Editing a minibinder against chorismate mutase

Target, chorismate mutase from Gammaproteobacteria: MRNVFLLLICLFMSHSSFAANYAEDTFQAINERLSYMKDVALFKAQKGAPVEDVERERVVLDKAKEEAAGHGVDPTSVSDFFSAQISAAKAIQFRYRADWLSDADALKQSARDLQAEVRPALLKLGDAIIIAIADKLKNEGPFTDAERDLFNDTLTIENLSQRDKDMIFQALKQIRLQQ

Starting design, a 74-residue minibinder: QDLLDYDIFKEIEQRIRNGGLKDDPQAQAIIKDIRQKFENYFGKHRYYDDDDRDILERIAQRLDELEQRRAFAK

Co-folded model of the target and the binder:
């Protein structure tokens, strides 16, 4: 009885020394990247710029595929995931812009500088997401429905719909390591 | 259903033009942005996103709120 208990404590302590939760790290990075969409929407509203930027979206997707390959992730398998993120990001921005039609004071909020602060953060987080995905796949295998509740609990950004979250999570499950 | 969503968009444009928002730069920017999405869709066979319908309905709801405020303040 005592020896079995000590074995269980040692197994717990060894398991506890793996403090990182790879799936949670991935979900937190996705949520943080989406958290900048309010700032992006506000900056665009104050400048009269369009939400949609098709050329930039294409650049983001192409870069994500290259970064995936650089980390041993199948670049074809990430396309739906980054497309779903781009679609969710645009939806959040449009929902804010629509809400602000009836809230004249909302546009008086300060916005962080898009070029100097926000875009560099978005690029860094894009890379962090790919790295976190690669680490998850290498250590634990693909995302499965076992992580769905944690995903839904971690993605809490205002104006992110359940449909947006479902599309992102379904695409996460498609991501594979390169052979 | 794309033609139905386009009809909804045209109705929203008319509400903005006929209401108090015709000179509102935010209303004009959203309409321009959504119009460009429809033009890109028809001209390039771009995928139509179901989020566009949600966004159009949300705009209509905010217009309803503004119209109610104007009626109440009368």
């Amino acid at each position: 009885m005592r020896n079995v208990f000590l074995l269980l404590i040692c197994l717990f302590m060894s398991h506890s020394s793996f403090a990182a939760n790879y799936a949670e790290d991935t979900f937190q990075a996705i949520n943080e990247r989406l958290s900048y969409m309010k700032d992006v929407a506000l900056f665009k509203a104050q400048k009269g710029a369009p939400v949609e930027d098709v050329e930039r979206e294409r650049v983001v997707l192409d870069k994500a595929k290259e970064e995936a390959a650089g980390h041993g992730v199948d670049p074809t398998s990430v396309s739906d995931f980054f497309s779903a993120q781009i679609s969710a990001a645009k939806a959040i921005q449009f929902r804010y812009r629509a809400d602000w039609l009836s809230d004249a004071d909302a546009l008086k909020q300060s916005a962080r500088d898009l070029q100097a602060e926000v875009r560099p953060a978005l690029l860094k987080l894009g890379d962090a997401i790919i790295i976190a995905i690669a680490d998850k796949l290498k250590n634990e295998g693909p995302f499965t429905d076992a992580e769905r509740d944690l995903f839904n609990d971690t993605l809490t950004i205002e104006n992110l719909s359940q449909r947006d979250k479902d599309m992102i999570f379904q695409a996460l499950k498609q991501i594979r390591l390169q052979q | 259903q794309d033609l139905l969503d386009y009809d909804i968009f045209k109705e929203i444009e008319q509400r903005i033009r006929n209401g108090g928002l015709k000179d509102d730069p935010q209303a004009q920017a959203i309409i321009k942005d959504i119009r460009q999405k429809f033009e890109n869709y028809f001209g390039k066979h771009r995928y139509y996103d179901d989020d566009d319908r949600d966004i159009l309905e949300r705009i209509a709801q905010r217009l309803d709120e503004l119209e109610q405020r104007r009626a109440f303040a009368k």

The site centres on a helical stretch of the target running from S87 to S102. Target F94, A98 and L101 offer a nonpolar surface, bordered by charged K90, R95, R97 and D99, and a nearby target loop contributes P50, V51 and E52. The starting binder meets this surface with I30, D33 and K37 of helix 2 and I55 and I59 of helix 3. Helix 3 also forms salt bridges, from binder D54 to target R95 and from binder R58 and R62 to target D99.

Every effect reported here rests on a model's assessment of a predicted interface, so structures and outcomes alike are computed, not measured. Each variant is built on the template, meaning the best design so far.

Variant 1. If I to L at position 30, D to P at position 50 and R to Q at position 58 go ahead, the template is predicted to remain by far the better binder. In the template, binder I30 rests against target R97 and L101, and binder loop residue D50 pairs with target R163. Binder R58 lies across target R95, A98 and D99, forming a salt bridge with the last. The variant cannot be placed reliably on the target. Removing salt bridges, stiffening the loop and reshaping a nonpolar side chain could each contribute, but their effects are not separated.

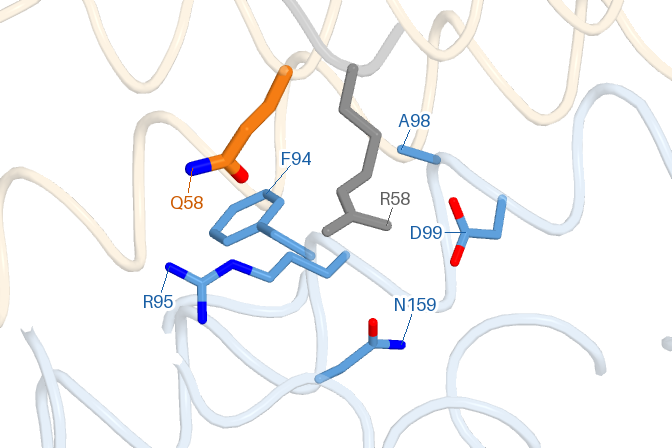
R to Q at position 58, with the variant laid onto the earlier pose, showing the old side chain in gray, the new one in orange and target F94, R95, A98, D99 and N159 in blue. The close-ups each come from a single predicted structure, whose polar contacts are dashed; the text counts only contacts that most of the models share.

Variant 2. A to L at position 27, D to K at position 33 and K to V at position 37, applied to helix 2, yield a binder predicted to be looser. The binder adopts a different pose, in which its L27 meets target S102, whereas A27 only grazes target L101. Binder D33 in the template sits against target P50, V51 and F94 and hydrogen-bonds to the V51 backbone, while binder K37 lies on target F94 and pairs with target E52. Neither replacement holds a lasting contact, which suggests that the new packing does not repay the lost grip on the target loop. The edits are dropped.

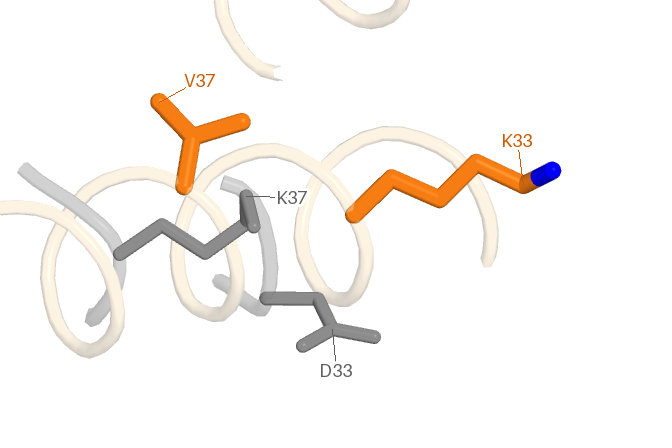
D to K at position 33 and K to V at position 37, with the old binder laid onto the new pose and no target residue near enough to draw.

Variant 3. Against the template, the variant with D to Y at position 33, K to F at position 37 and R to P at position 46 loses heavily on predicted affinity. No dependable pose emerges. Binder R46, in the loop, has no stable contact to lose, but the aromatic rings replace the groups that bond to the target V51 backbone and to target E52. Those polar links may be worth more than added nonpolar bulk near target F94, although the proline could also distort the binder loop. The template stays.

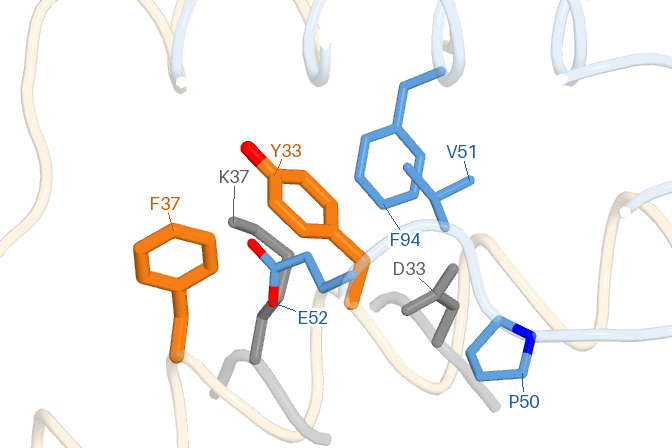
D to Y at position 33 and K to F at position 37, beside target P50, V51, E52 and F94.

Variant 4. Were the binder to take on E to D at position 65, the result would be a predicted loss of binding. Binder E65, on helix 3, hydrogen-bonds to target S102, and with aspartate there the binder's placement becomes uncertain. The charge is unchanged, so shorter reach or aspartate's weaker preference for helices is the likelier cause. The edit is not kept.

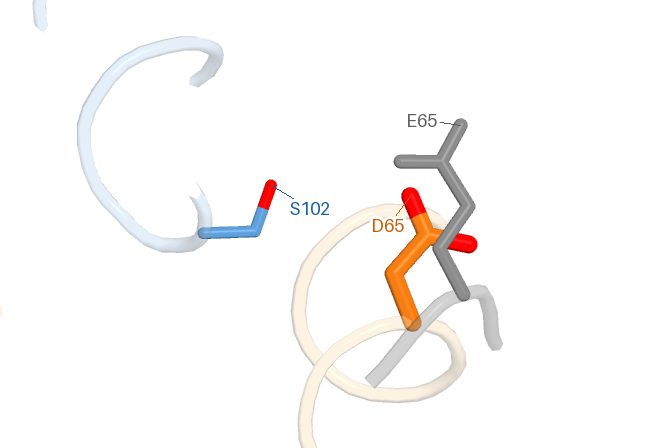
E to D at position 65, beside target S102.

Variant 5. If Y to P at position 48, R to F at position 58 and R to K at position 62 go ahead, the template is expected to stay the better binder. The pose changes, and binder P48 meets target K90, where Y48 has no regular partner. On helix 3, binder R58 and R62 both pair with target D99 in the template, but F58 and K62 make no sustained contact. Losing the hold on D99 plausibly matters, though no single edit can be blamed. All are discarded.

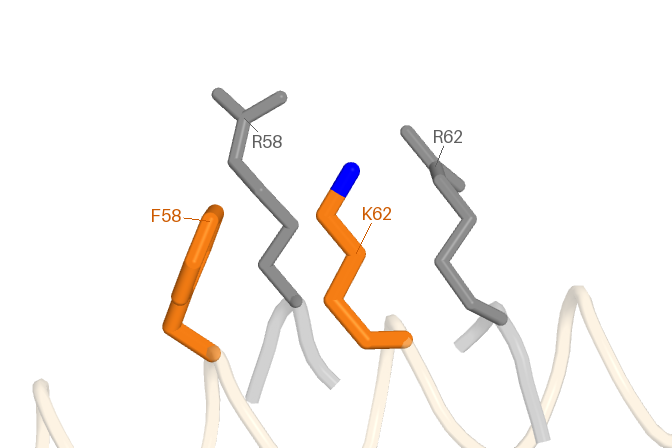
R to F at position 58 and R to K at position 62, with the old binder laid onto the new pose and no target residue within drawing range.

Variant 6. I to W at position 30, applied to this binder, yields a looser binder in the prediction. Binder I30 touches both target R97 and L101, while W30 keeps only R97. Elsewhere, binder Q26 loses its packing and backbone hydrogen bond with target A45, and binder D51 leaves target A91. The broad indole ring seems to fit this spot poorly and to unsettle other parts of the interface. Isoleucine stays.

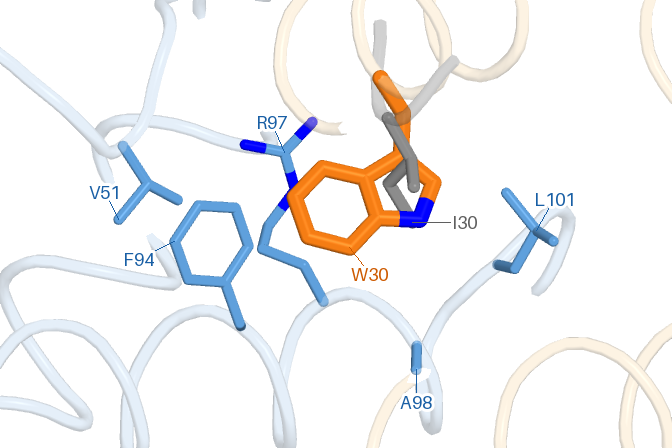
I to W at position 30, among target V51, F94, R97, A98 and L101.

Variant 7. Against the template, the variant with Y to R at position 41 wins on predicted affinity. Neither residue at this helix 2 position keeps a stable contact with the target, so the contacts do not explain the gain. Arginine generally suits an exposed helix better than tyrosine and adds positive charge, either of which might help indirectly. This variant becomes the template.

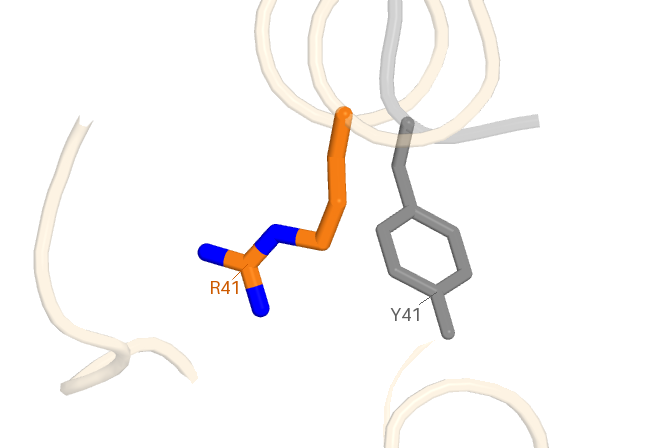
Y to R at position 41, with no target residue close enough to draw.

Variant 8. Were the binder to take on D to L at position 33, the result would be a loss of modelled binding. Binder L33 settles against target F94, R97, A98 and L101, giving up the aspartate's contacts with target P50 and V51, including the backbone hydrogen bond. Binder R62 gains target L101, but binder I30, I34 and K37 lose their packing against target A98, F94 and E52, respectively. This isolated edit suggests that aspartate ties helix 2 to the target loop in a way that nonpolar packing does not replace, in keeping with variants 2 and 3. Aspartate is retained.

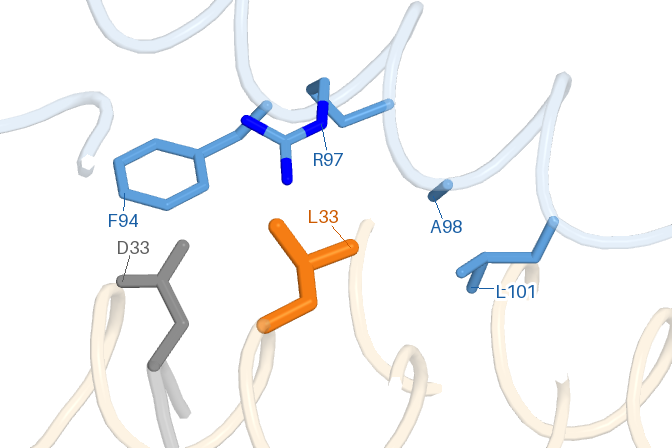
D to L at position 33, with the old binder laid onto the new pose, near target F94, R97, A98 and L101.

Variant 9. If I to S at position 34 goes ahead, the template is predicted to be the better binder by a wide margin. In the current template, binder I34 on helix 2 presses against target F94, while serine finds no lasting partner. The pose shifts, separating binder I30 from target A98 and binder K37 from target E52, and breaking the salt bridge from binder D54 to target R95. Nonpolar cover for the F94 ring appears to help seat both helices, and serine is probably too small and polar to supply it. The edit is rejected.

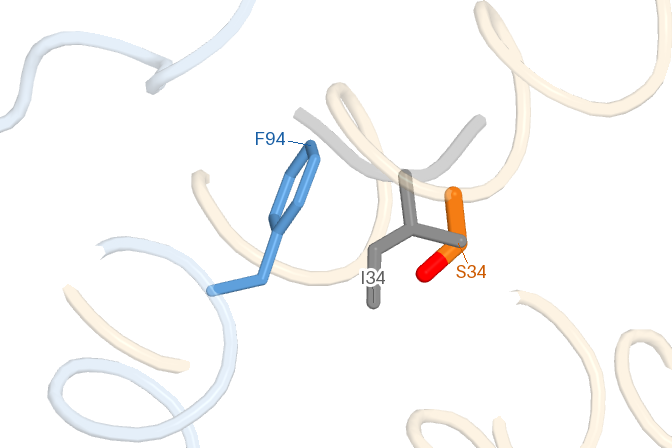
I to S at position 34, beside target F94.

Variant 10. K to I at position 37, Y to K at position 47 and D to S at position 54, applied together, yield a binder predicted to be far looser. Each edit replaces a contacting residue: binder K37 lies on target E52 and F94, binder loop residue Y47 on target L61, and binder D54 pairs with target R95. The variant has no trustworthy pose from which to read new contacts. With helix 2, the loop and helix 3 all altered, the loss cannot be assigned to one position. The template is unchanged.

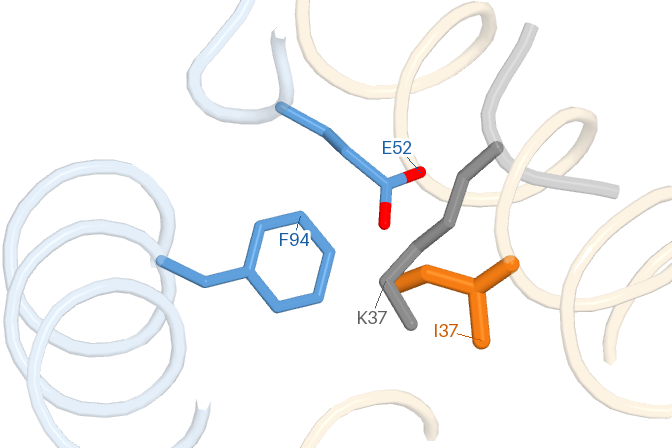
K to I at position 37, beside target E52 and F94.

Variant 11. Against the template, the variant with Q to A at position 26 loses on computed affinity. Binder Q26, on helix 2, leans on target L107, whereas alanine only brushes target R97. Binder I34 also parts from target F94, and binder K37 from target E52. A methyl group is probably too short to reach L107 and support this end of the helix. The edit is set aside.

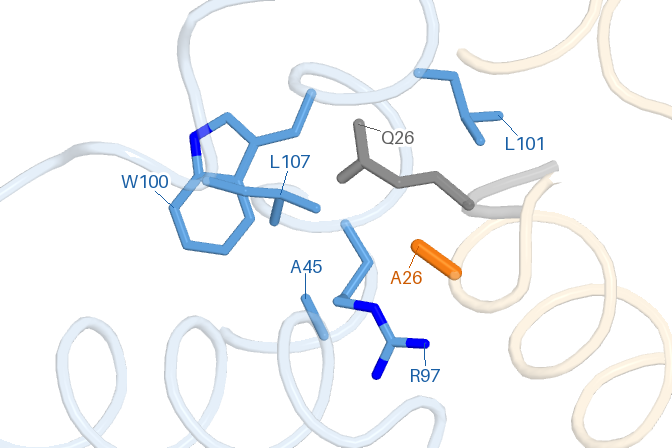
Q to A at position 26, with target A45, R97, W100, L101 and L107.

Variant 12. Were the binder to take on Q to F at position 26, the result would be essentially no change in predicted binding. Binder F26 keeps the contact with target L107 and adds one with target A45, while binder D33 gains a salt bridge to target R97. Read beside the alanine variant, this suggests that reaching L107 matters more than whether the side chain is polar or aromatic. The added contacts bring no clear benefit, and the template keeps glutamine.

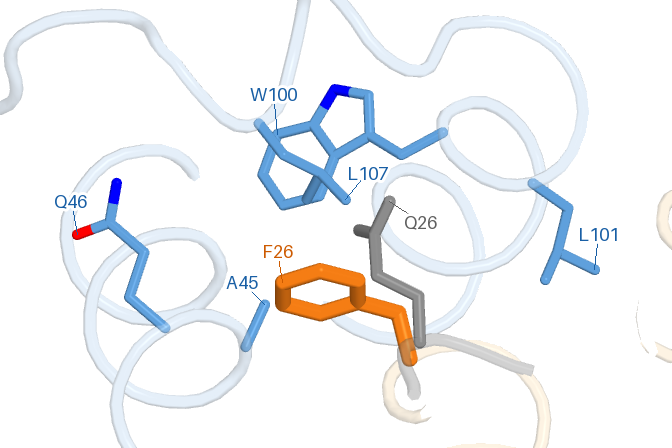
Q to F at position 26, with target A45, Q46, W100, L101 and L107.

Variant 13. If H to Q at position 45 goes ahead, the template is predicted to be outperformed as a binder. Binder H45, in the loop, has no consistent contact, and Q45 only skims target V54 and R58. A flexible, neutral amide may sit more easily at this edge than an imidazole ring, but such light contact explains little. The edit is carried into the template.

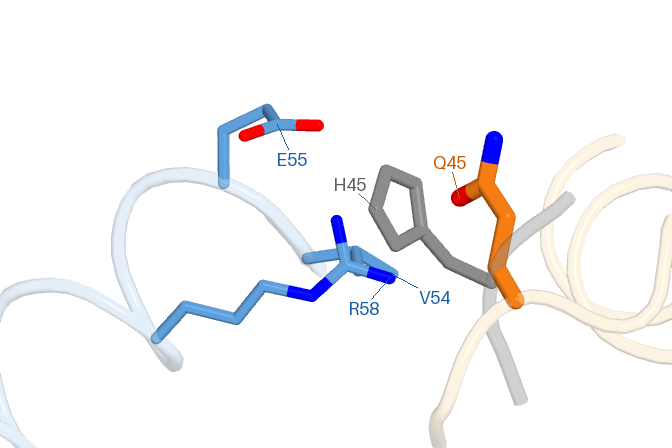
H to Q at position 45, near target V54, E55 and R58.

Variant 14. D to H at position 24, R to H at position 58 and R to K at position 62, applied to this binder, yield a binder predicted to be tighter. Binder loop residue H24 hydrogen-bonds to the backbone of target L101, where D24 has no steady partner. Binder R58 pairs with target D99 and hydrogen-bonds to target N159, but also brings its positive charge close to target R95. Binder H58 gives up target N159 and A98, yet still lies against R95 and hydrogen-bonds to D99, and binder K62 preserves the salt bridge that R62 makes to D99. Elsewhere, binder D33 trades packing against target V51 for a salt bridge to target R97, binder I55 gains target A91, and binder Q26 leaves target A45. A mostly neutral histidine may relieve repulsion from R95, though the edits share the credit. Lysine at position 62 also appears in variant 5, which shows how little a group's outcome says about one member. This variant becomes the template.

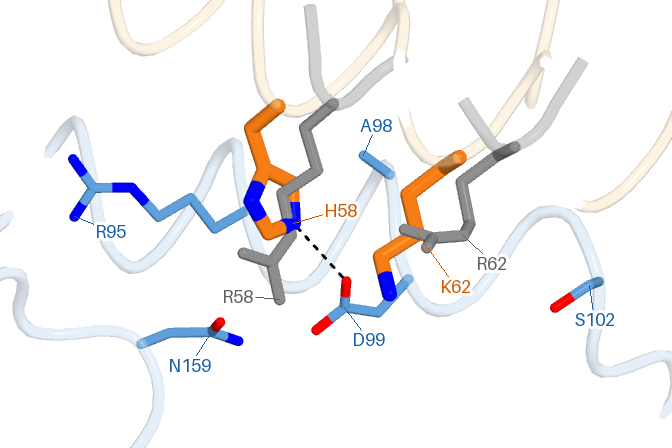
R to H at position 58 and R to K at position 62, with target R95, A98, D99, S102 and N159.

Variant 15. Against the template, the variant with Y to W at position 47 roughly ties on predicted affinity. Binder Y47 rests on target R58, while W47 spreads over target V54, E57, R58 and L61 and hydrogen-bonds to target S83. Binder Y48 gains a hydrogen bond to target K90, but binder R46 moves close to that same positive charge. Repulsion may offset the broader packing, or tyrosine may already supply what this patch needs. Tyrosine stays.

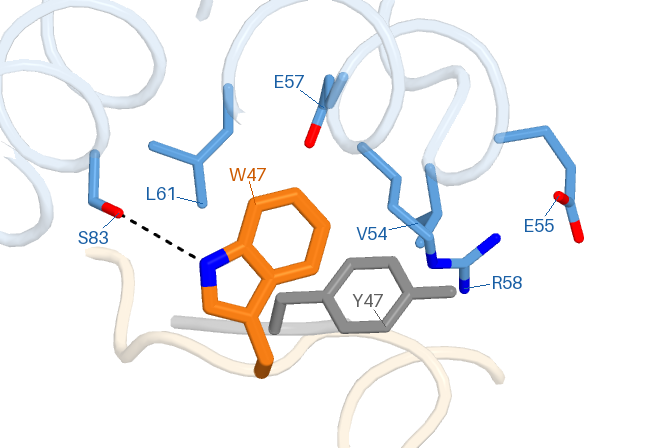
Y to W at position 47, with target V54, E55, E57, R58, L61 and S83.

Variant 16. Were the binder to take on Q to E at position 26, D to G at position 54 and F to A at position 72, the result would be an improvement in predicted binding. Binder E26, about as long as glutamine, still reaches target L107. Binder G54 gives up the salt bridge to target R95, but binder D51 takes it over, despite coming near the like charge of target D164. Binder D33 regains its packing against target V51, binder L66 leaves target S102, and position 72 on helix 3 has no stable contact before or after. The handover of R95 may explain why glycine is tolerated, but the source of the gain is not isolated. All three edits are kept.

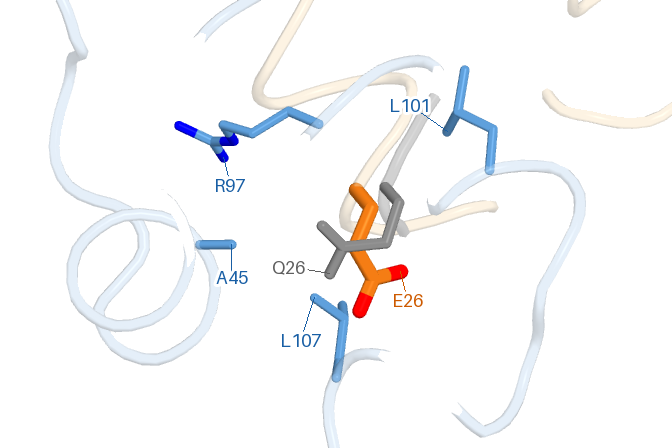
Q to E at position 26, with target A45, R97, L101 and L107.

Variant 16 is the best design overall and is predicted to bind far better than the start. It carries its own edits together with those of variants 7, 13 and 14, and its interface is modelled with confidence.

Final design: QDLLDYDIFKEIEQRIRNGGLKDHPEAQAIIKDIRQKFENRFGKQRYYDDDDRGILEHIAQKLDELEQRRAAAK

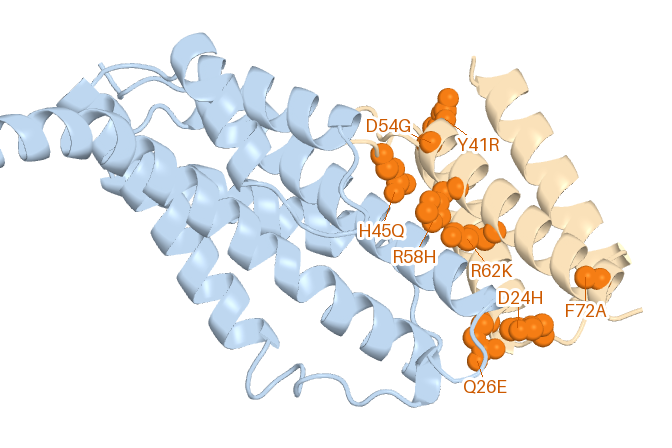
The whole final complex, with the target in pale blue, the binder in pale orange and the side chains that differ from the start as orange spheres.

For this target, the predictions favor a nonpolar centre of medium-sized side chains: binder I34 and I55 against target F94, and binder I30 against target R97 and L101. Single edits support isoleucine at positions 30 and 34, while position 55 is untested. Beside this centre they favor polar links to the target loop, with binder D33 accepting a hydrogen bond from the target V51 backbone and binder K37, tested only in combinations, pairing with target E52. Binder position 26 appears to need enough length to reach target L107, and glutamine, glutamate and phenylalanine all provide it.

Along the charged border, the favored design offers target R95 an acidic partner, binder D51, and meets target D99 with binder H58 and K62, an arrangement supported only by grouped edits. Glutamate is preferred to aspartate at binder position 65. At the periphery, the predictions favor binder R41 and Q45 for reasons the contacts leave largely open, and accept either tyrosine or tryptophan at position 47. They disfavor tryptophan at binder position 30, a small polar residue at 34, a very short one at 26, and trading the hydrogen bond at 33 for nonpolar packing. Added contacts alone do not reliably improve predicted binding.